Mutating a helical minibinder against an XRE family regulator

The starting design was an 87-residue, four-helix minibinder, modelled against an XRE family transcriptional regulator from Candidatus Roizmanbacteria. Every structure and outcome here reflects how a predictive model saw the interface, and none was measured in a laboratory.

Target, possibly a single domain: MVGYKRLTDISGYIKLLFNVRENFFYEKLGNVILRLRENKKLTQEQLCFLCEINRSYLFKIERGLTNPSIKTLSKICKTLRIKICDLIKKI

Starting design: DEDDELFRELRELLKSPEYFIKALRIFKAGMDLEDLEEAEPILRIMRKAKARYAKNNELKPEDAEEAAAMIEEIEEEIEEAKEEEEQ

Structure prediction before any mutation:
Amino acid sequence: MVGYKRLTDISGYIKLLFNVRENFFYEKLGNVILRLRENKKLTQEQLCFLCEINRSYLFKIERGLTNPSIKTLSKICKTLRIKICDLIKKI
Amino acid sequence: DEDDELFRELRELLKSPEYFIKALRIFKAGMDLEDLEEAEPILRIMRKAKARYAKNNELKPEDAEEAAAMIEEIEEEIEEAKEEEEQ
């Protein structure tokens, strides 16, 4: 993948999320989601079922390899019974 | 309505500048350019908060600079998405 526009055209911000500086932020977000899921004693498969998201997508989110959309974050928060603003505070 | 609740939660969070940069990073990275009905209200909330912090001198200079750059990028991407819809 080359050039700034190709990053935007193909996947938006996915390639930027592998940047080392941005990875630390998204690793923190993913870790918060993982911890919240484990506190509710849910497997990744169970959370994906409840949120109607792909298992591979959740795996990448929890590892900080991609950033979830706002809609996906909202679904995760509703399933885990936490407000999205409270999630942001934990990062 | 679920969108109204999200917007209320964001406004409450952004009463304080403490989480502004984190919220803006999440919005920028998670923005869905095919759903401008969600993106534009969130951007308005972020711009309103930034203006309030600037009026009250509540942001560190480096945070104010980072926020301005992110908002400009978001605005450019939204404008490009609108131009593509017109074709």
């Amino acid at each position: 993948m080359v050039g700034y526009k190709r990053l935007t055209d193909i996947s938006g911000y996915i390639k930027l999320l592998f940047n080392v500086r941005e990875n630390f932020f998204y690793e923190k977000l993913g870790n918060v989601i993982l911890r919240l899921r484990e506190n509710k004693k849910l497997t990744q498969e169970q959370l994906c079922f409840l949120c109607e998201i792909n298992r591979s997508y959740l795996f990448k989110i929890e590892r900080g390899l991609t950033n979830p959309s706002i809609k996906t974050l909202s679904k995760i928060c509703k399933t885990l019974r936490i407000k999205i603003c409270d999630l942001i505070k934990k990062i | 309505d679920e969108d109204d609740e999200l917007f209320r939660e964001l406004r409450e969070l952004l009463k304080s500048p403490e989480y502004f940069i984190k919220a803006l990073r999440i919005f920028k990275a998670g923005m869905d350019l095919e759903d401008l009905e969600e993106a534009e209200p969130i951007l308005r909330i972020m711009r309103k908060a930034k203006a309030r912090y600037a009026k009250n001198n509540e942001l560190k200079p480096e945070d104010a600079e980072e926020a301005a750059a992110m908002i400009e990028e978001i605005e450019e991407e939204i404008e490009e998405a609108k131009e593509e819809e017109e074709q």

Residues belong to the binder unless marked as the target's. On helix 1, Glu2 formed a salt bridge with target Lys78, Glu9 hydrogen-bonded to the backbone of target Ile84, and Leu6 and Leu13 lay along target Ile84, Cys85, Ile88 and Lys89. On helix 2, Lys22, Arg25 and Ile26 gathered around target Phe25, while Gly30 made a backbone hydrogen bond with target Ile70.

1. F7L left predicted affinity about where it was. Neither phenylalanine nor leucine at this helix 1 position made lasting contact with the target, so the starting sequence remained the working design.

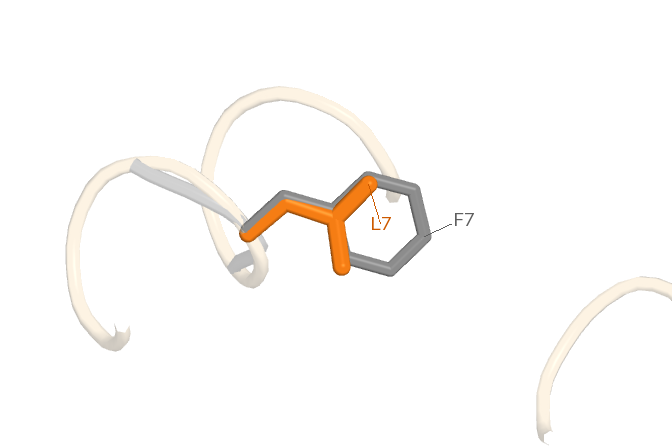
F7L is shown with the old side chain gray and the new one orange; target residues, blue in close-ups, are too distant to appear here. These views use one predicted model apiece and draw its polar contacts as dashes; a bond that most other predictions lack is treated as absent in the text.

2. E9K+Y19F+K22Y was far inferior by the score. The model could not place this mutant reliably, leaving no new contacts to inspect. Reversing the charge of Glu9 beside target Lys83 may have hurt, as may replacing Lys22, which had hydrogen-bonded to the backbone of target Ile91.

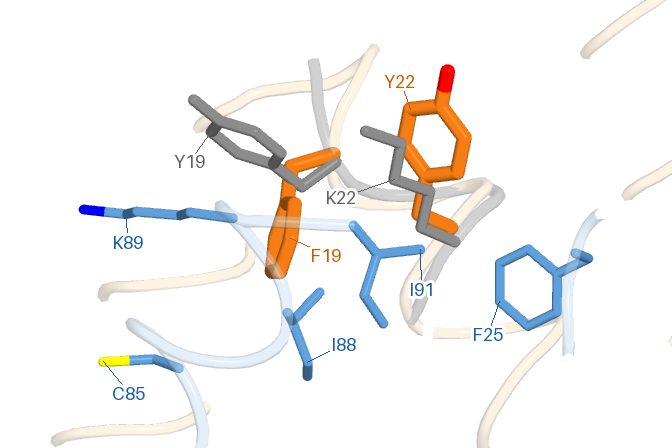
K22Y and Y19F are overlaid on the earlier pose near target Phe25, Ile88, Lys89 and Ile91.

3. With E9L+K22M+E38P, predicted affinity fell steeply. Again no dependable pose emerged. Leucine and methionine cannot form the side-chain hydrogen bonds of Glu9 and Lys22, and proline may have disturbed helix 3, but these effects could not be separated.

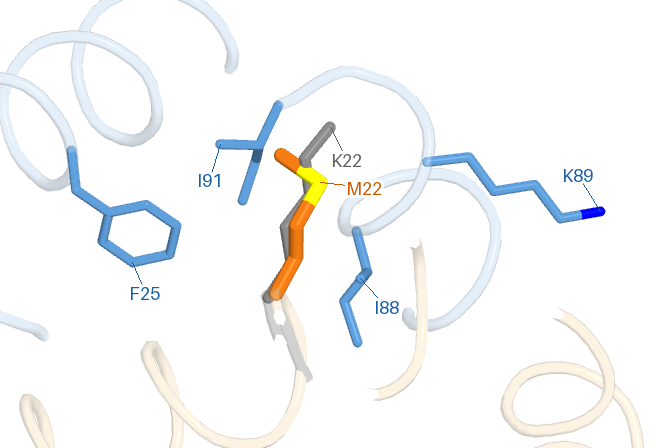
K22M is overlaid on the earlier pose beside target Phe25, Ile88, Lys89 and Ile91.

4. I71L made no appreciable difference to the score and was not kept. This conservative swap in helix 4 had no steady partner on the target before or after.

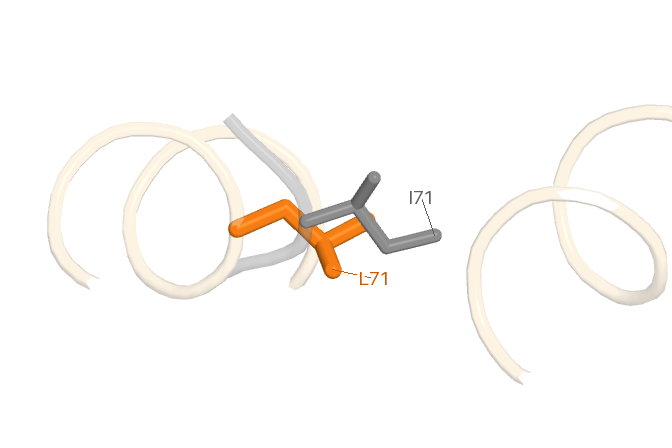
I71L is shown with no target residue near enough to draw.

5. E9A lowered predicted affinity. Glutamate had rested against target Lys83 and Cys85 and bonded to the backbone of target Ile84, whereas alanine only grazed the latter two. The binder shifted and Gly30 lost its hydrogen bond, suggesting that Glu9 helped hold the starting pose.

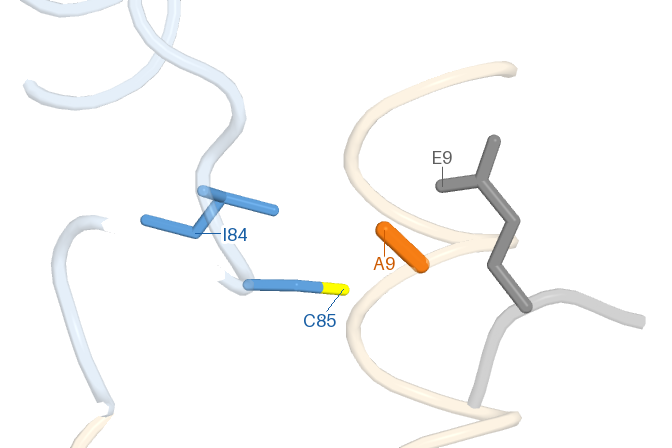
E9A is shown by target Ile84 and Cys85, with the old binder superimposed on the new pose.

6. A29D+E38H+E77K scored about level with the working design and was set aside. Asp29 added a hydrogen bond to target Tyr26, position 38 moved from target Ile70 to target Lys71, and position 77 stayed out of contact. The new bond may only have repaid the cost of stripping water from a carboxylate.

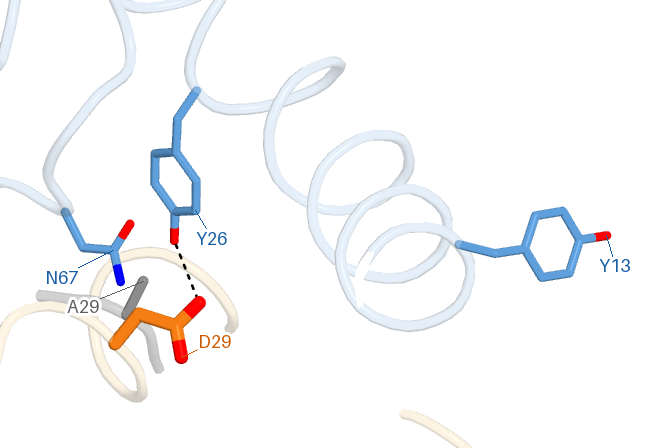
A29D is shown with target Tyr13, Tyr26 and Asn67.

7. Y19L+K28Y+E38L improved the modelled interface and became the working design. Leu19 kept tyrosine's contact with target Lys89 and added target Ile88. Tyr28 reached target Ile14 and Lys15, where lysine had lacked a steady partner, and position 38 traded target Ile70 for target Lys71. The pose shifted, giving up the Gly30 hydrogen bond and gaining one from the Arg25 backbone to target Tyr26. Broader nonpolar contact plausibly helped, though no single mutation could be credited.

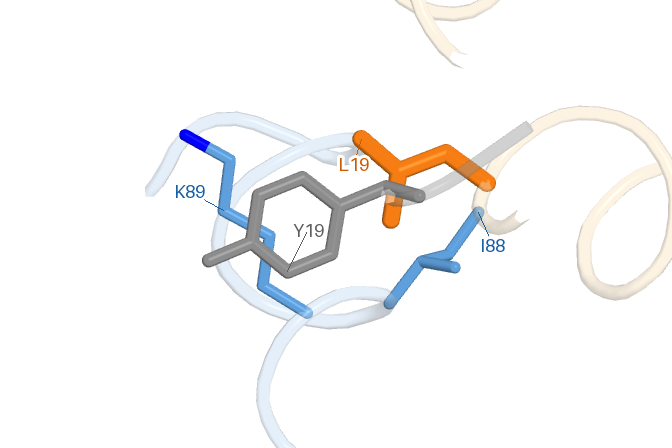
Y19L is shown beside target Ile88 and Lys89.

8. Y28R+L38Q+P41R was less likely to bind, by the model. Arg28 exchanged the tyrosine's contacts for a salt bridge with target Glu22, Gln38 let go of target Lys71, and position 41 remained unengaged. An ion pair apparently did not make up for the lost packing.

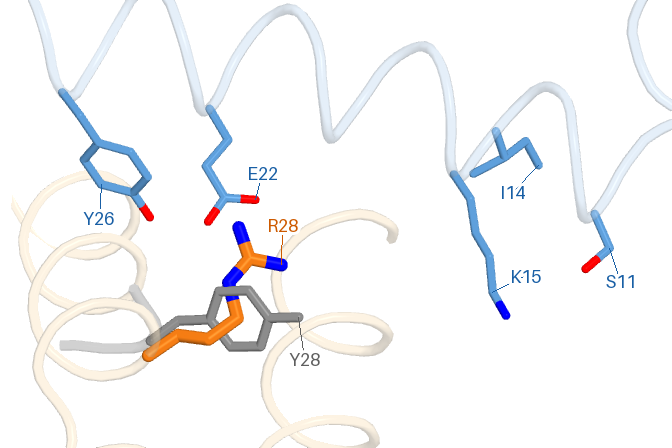
Y28R is shown among target Ile14, Lys15, Glu22 and Tyr26.

9. Predicted affinity was lower for E2D+R25W+E73T. Asp2 turned a faint contact with target Lys78 into a salt bridge, and Trp25 spread over target Phe18, Arg21, Glu22 and Phe25. However, position 25 lost its backbone bond to target Tyr26, and Thr73 dropped glutamate's contacts with target Ile10 and Ser11. Those losses may have outweighed the gains.

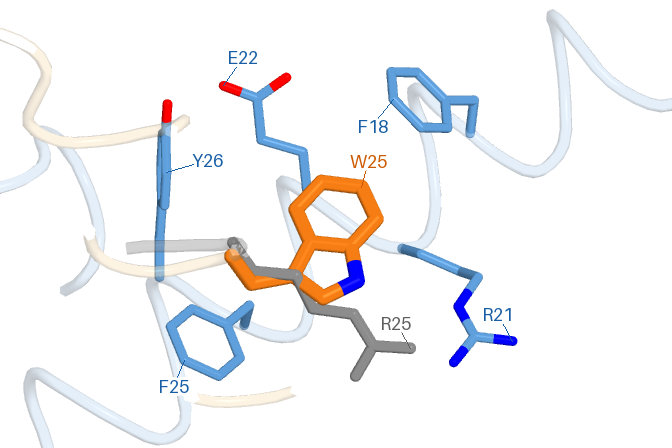
R25W is shown with target Phe18, Arg21, Glu22, Phe25 and Tyr26.

10. The modelled interface deteriorated with E2L+R25Y+F27L. Position 2 still only skimmed the target, and Leu27 met target Ile70 as phenylalanine had. Tyr25 gained contact with target Phe18 and a hydrogen bond to target Arg21, but lacked the backbone bond to target Tyr26. As with tryptophan, a ring here may have fitted less well than flexible arginine.

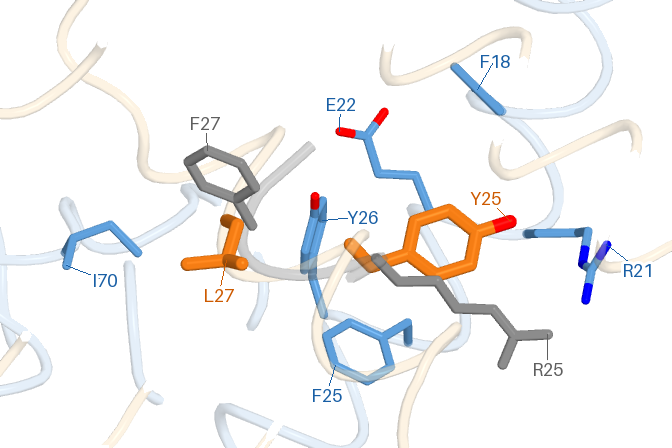
R25Y and F27L are shown with target Phe18, Arg21, Phe25, Tyr26 and Ile70.

11. K22F+E66I+E73M sent predicted affinity sharply down. Phe22 still touched target Phe25 and Ile88 but could not donate lysine's hydrogen bond to target Ile91. On helix 4, position 66 moved from target Phe18 to target Ile14, and Met73 merely brushed target Lys15. The binder shifted, perhaps because it had lost polar groups that located it.

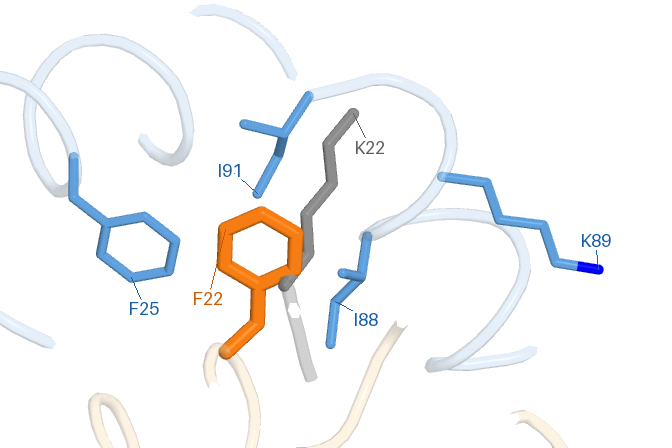
K22F is shown next to target Phe25, Ile88, Lys89 and Ile91.

12. I26T+G30Y+E84M was much less likely to bind, by the model, which found no trustworthy placement. Ile26 had nestled among target Phe25, Leu29, Leu73 and Ile88, a greasy pocket probably ill suited to threonine. Gly30 had lain near the target loop from Asn67 to Ser69, where tyrosine may not have fitted. Glu84 had been outside the interface.

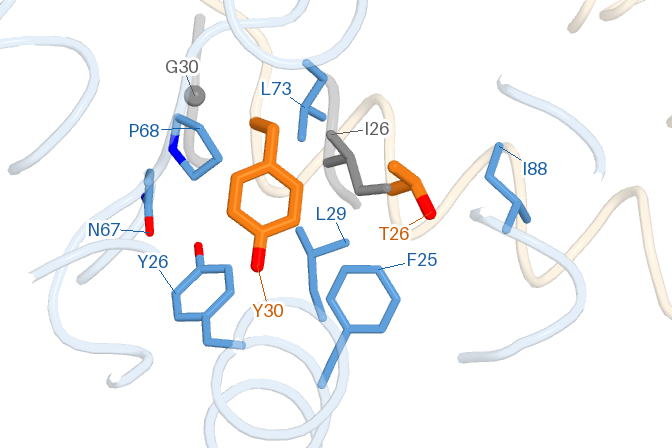
I26T and G30Y are overlaid on the earlier pose near target Phe25, Leu29, Asn67, Pro68, Leu73 and Ile88.

13. M31L raised predicted affinity and was carried forward. Neither side chain at this loop position engaged the target consistently, so the contacts did not explain the gain.

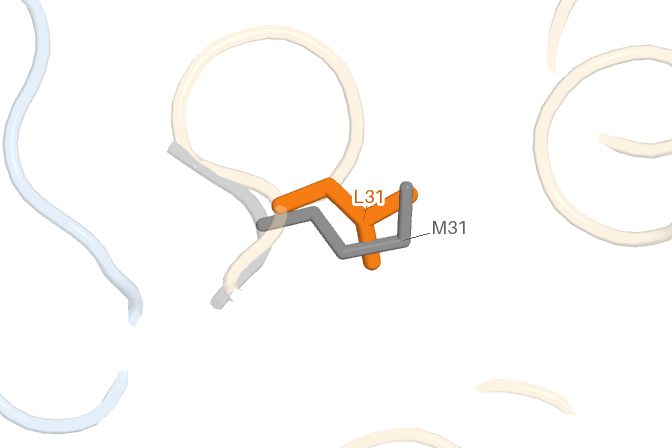
M31L is shown with no target residue within drawing range.

14. For E2Y+I26F+E62W, predicted affinity was far lower. Tyr2 settled against target Lys71 and Lys78, and Trp62 against target Tyr13 and Leu17, where both glutamates had made only glancing contact. Phe26, though, lost isoleucine's hold on target Phe25 and Leu29, and the pose moved. The ring may have been too bulky for the pocket.

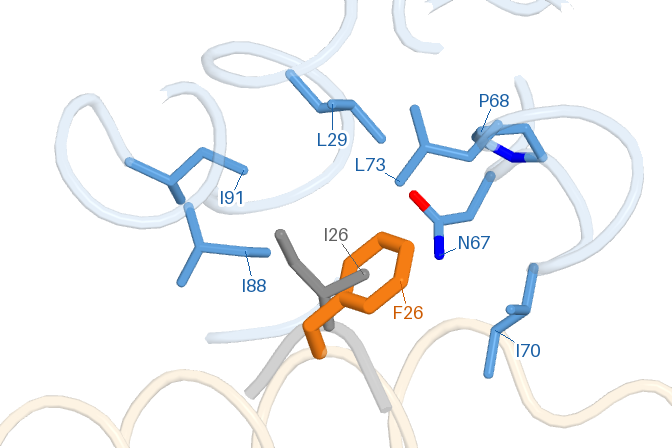
I26F is shown among target Leu29, Ile70, Leu73, Ile88 and Ile91.

15. E2R+K22S+L38F made the modelled interface deteriorate severely. Positions 2 and 38 kept their partners, although Arg2 brought a like charge near target Lys78. Short Ser22 retained target Phe25 but reached neither target Ile88 nor the backbone of target Ile91, again hinting that lysine's length and amine mattered.

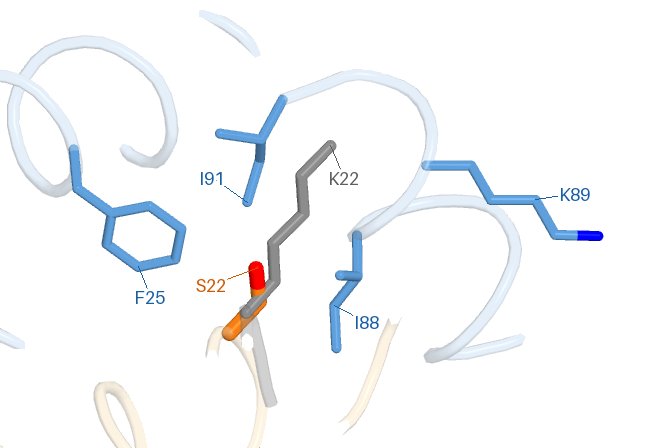
K22S is shown with target Phe25, Ile88, Lys89 and Ile91.

16. E2A+I26L+D63E was inferior by the score. Positions 2 and 63 gave up marginal contacts with target Lys78 and Arg21, respectively. Leu26 stayed in the pocket but lost target Leu29 and Ile70, and the Arg25 backbone bond disappeared. Isoleucine's branching may therefore have mattered along with its hydrophobicity.

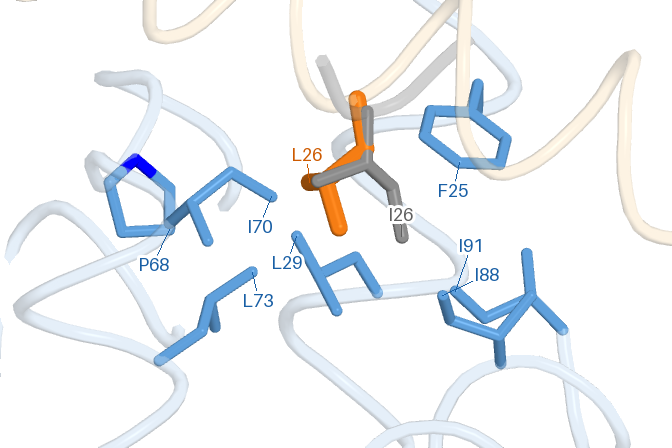
I26L is shown among target Phe25, Leu29, Ile70, Leu73 and Ile88.

17. With L13A+A29G+A69M, predicted affinity rose, and the mutant became the working design. Ala13 preserved leucine's contact with target Cys85. Where Ala29 had leaned on target Tyr26 and Asn67, Gly29 hydrogen-bonded to both through its backbone. Met69 reached target Ile14 and Phe18, which alanine had not. A closer backbone approach and added hydrophobic cover could each have contributed.

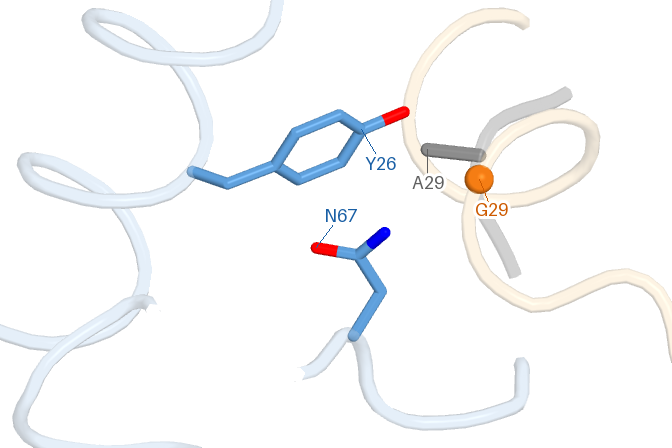
A29G is shown beside target Tyr26 and Asn67.

The best design combined Y19L+K28Y+E38L, M31L and L13A+A29G+A69M. It was far superior to the start by the score, and its interface was predicted with confidence.

Final design: DEDDELFRELREALKSPELFIKALRIFYGGLDLEDLELAEPILRIMRKAKARYAKNNELKPEDAEEAAMMIEEIEEEIEEAKEEEEQ

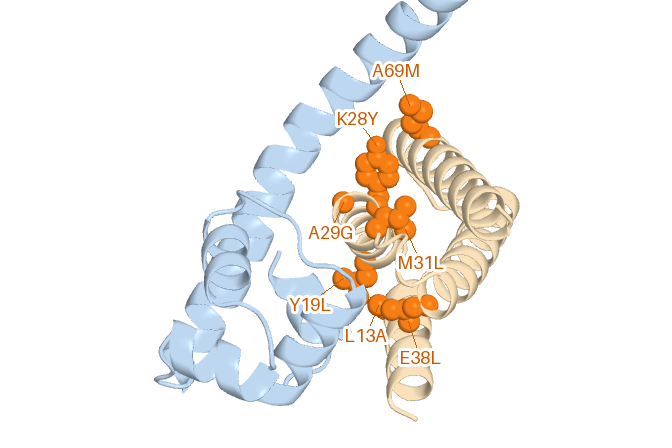
The whole final complex is shown with the target pale blue, the binder pale orange and the side chains that differ from the start as orange spheres.

For this target, the predictions favored an interface centred on helix 2, with Ile26 against target Phe25, Ile70, Leu73 and Ile88, flanked by long, flexible Lys22 and Arg25. Every mutant that replaced any of these scored lower, although each carried other mutations too. The Lys22 bond to target Ile91 was not evident in the final model, so its reach across target Phe25 and Ile88 may have mattered as much. Single mutations supported glutamate at position 9, in the starting pose, and leucine at position 31.

Around that centre, the favored combinations placed leucines at 19 and 38, tyrosine at 28, glycine at 29 near target Tyr26 and Asn67, and methionine at 69 over target Ile14 and Phe18. The predictions argued against combinations that removed Lys22, put aromatic rings at 25 or 30, or changed the shape or polarity of Ile26, even when they added contacts elsewhere.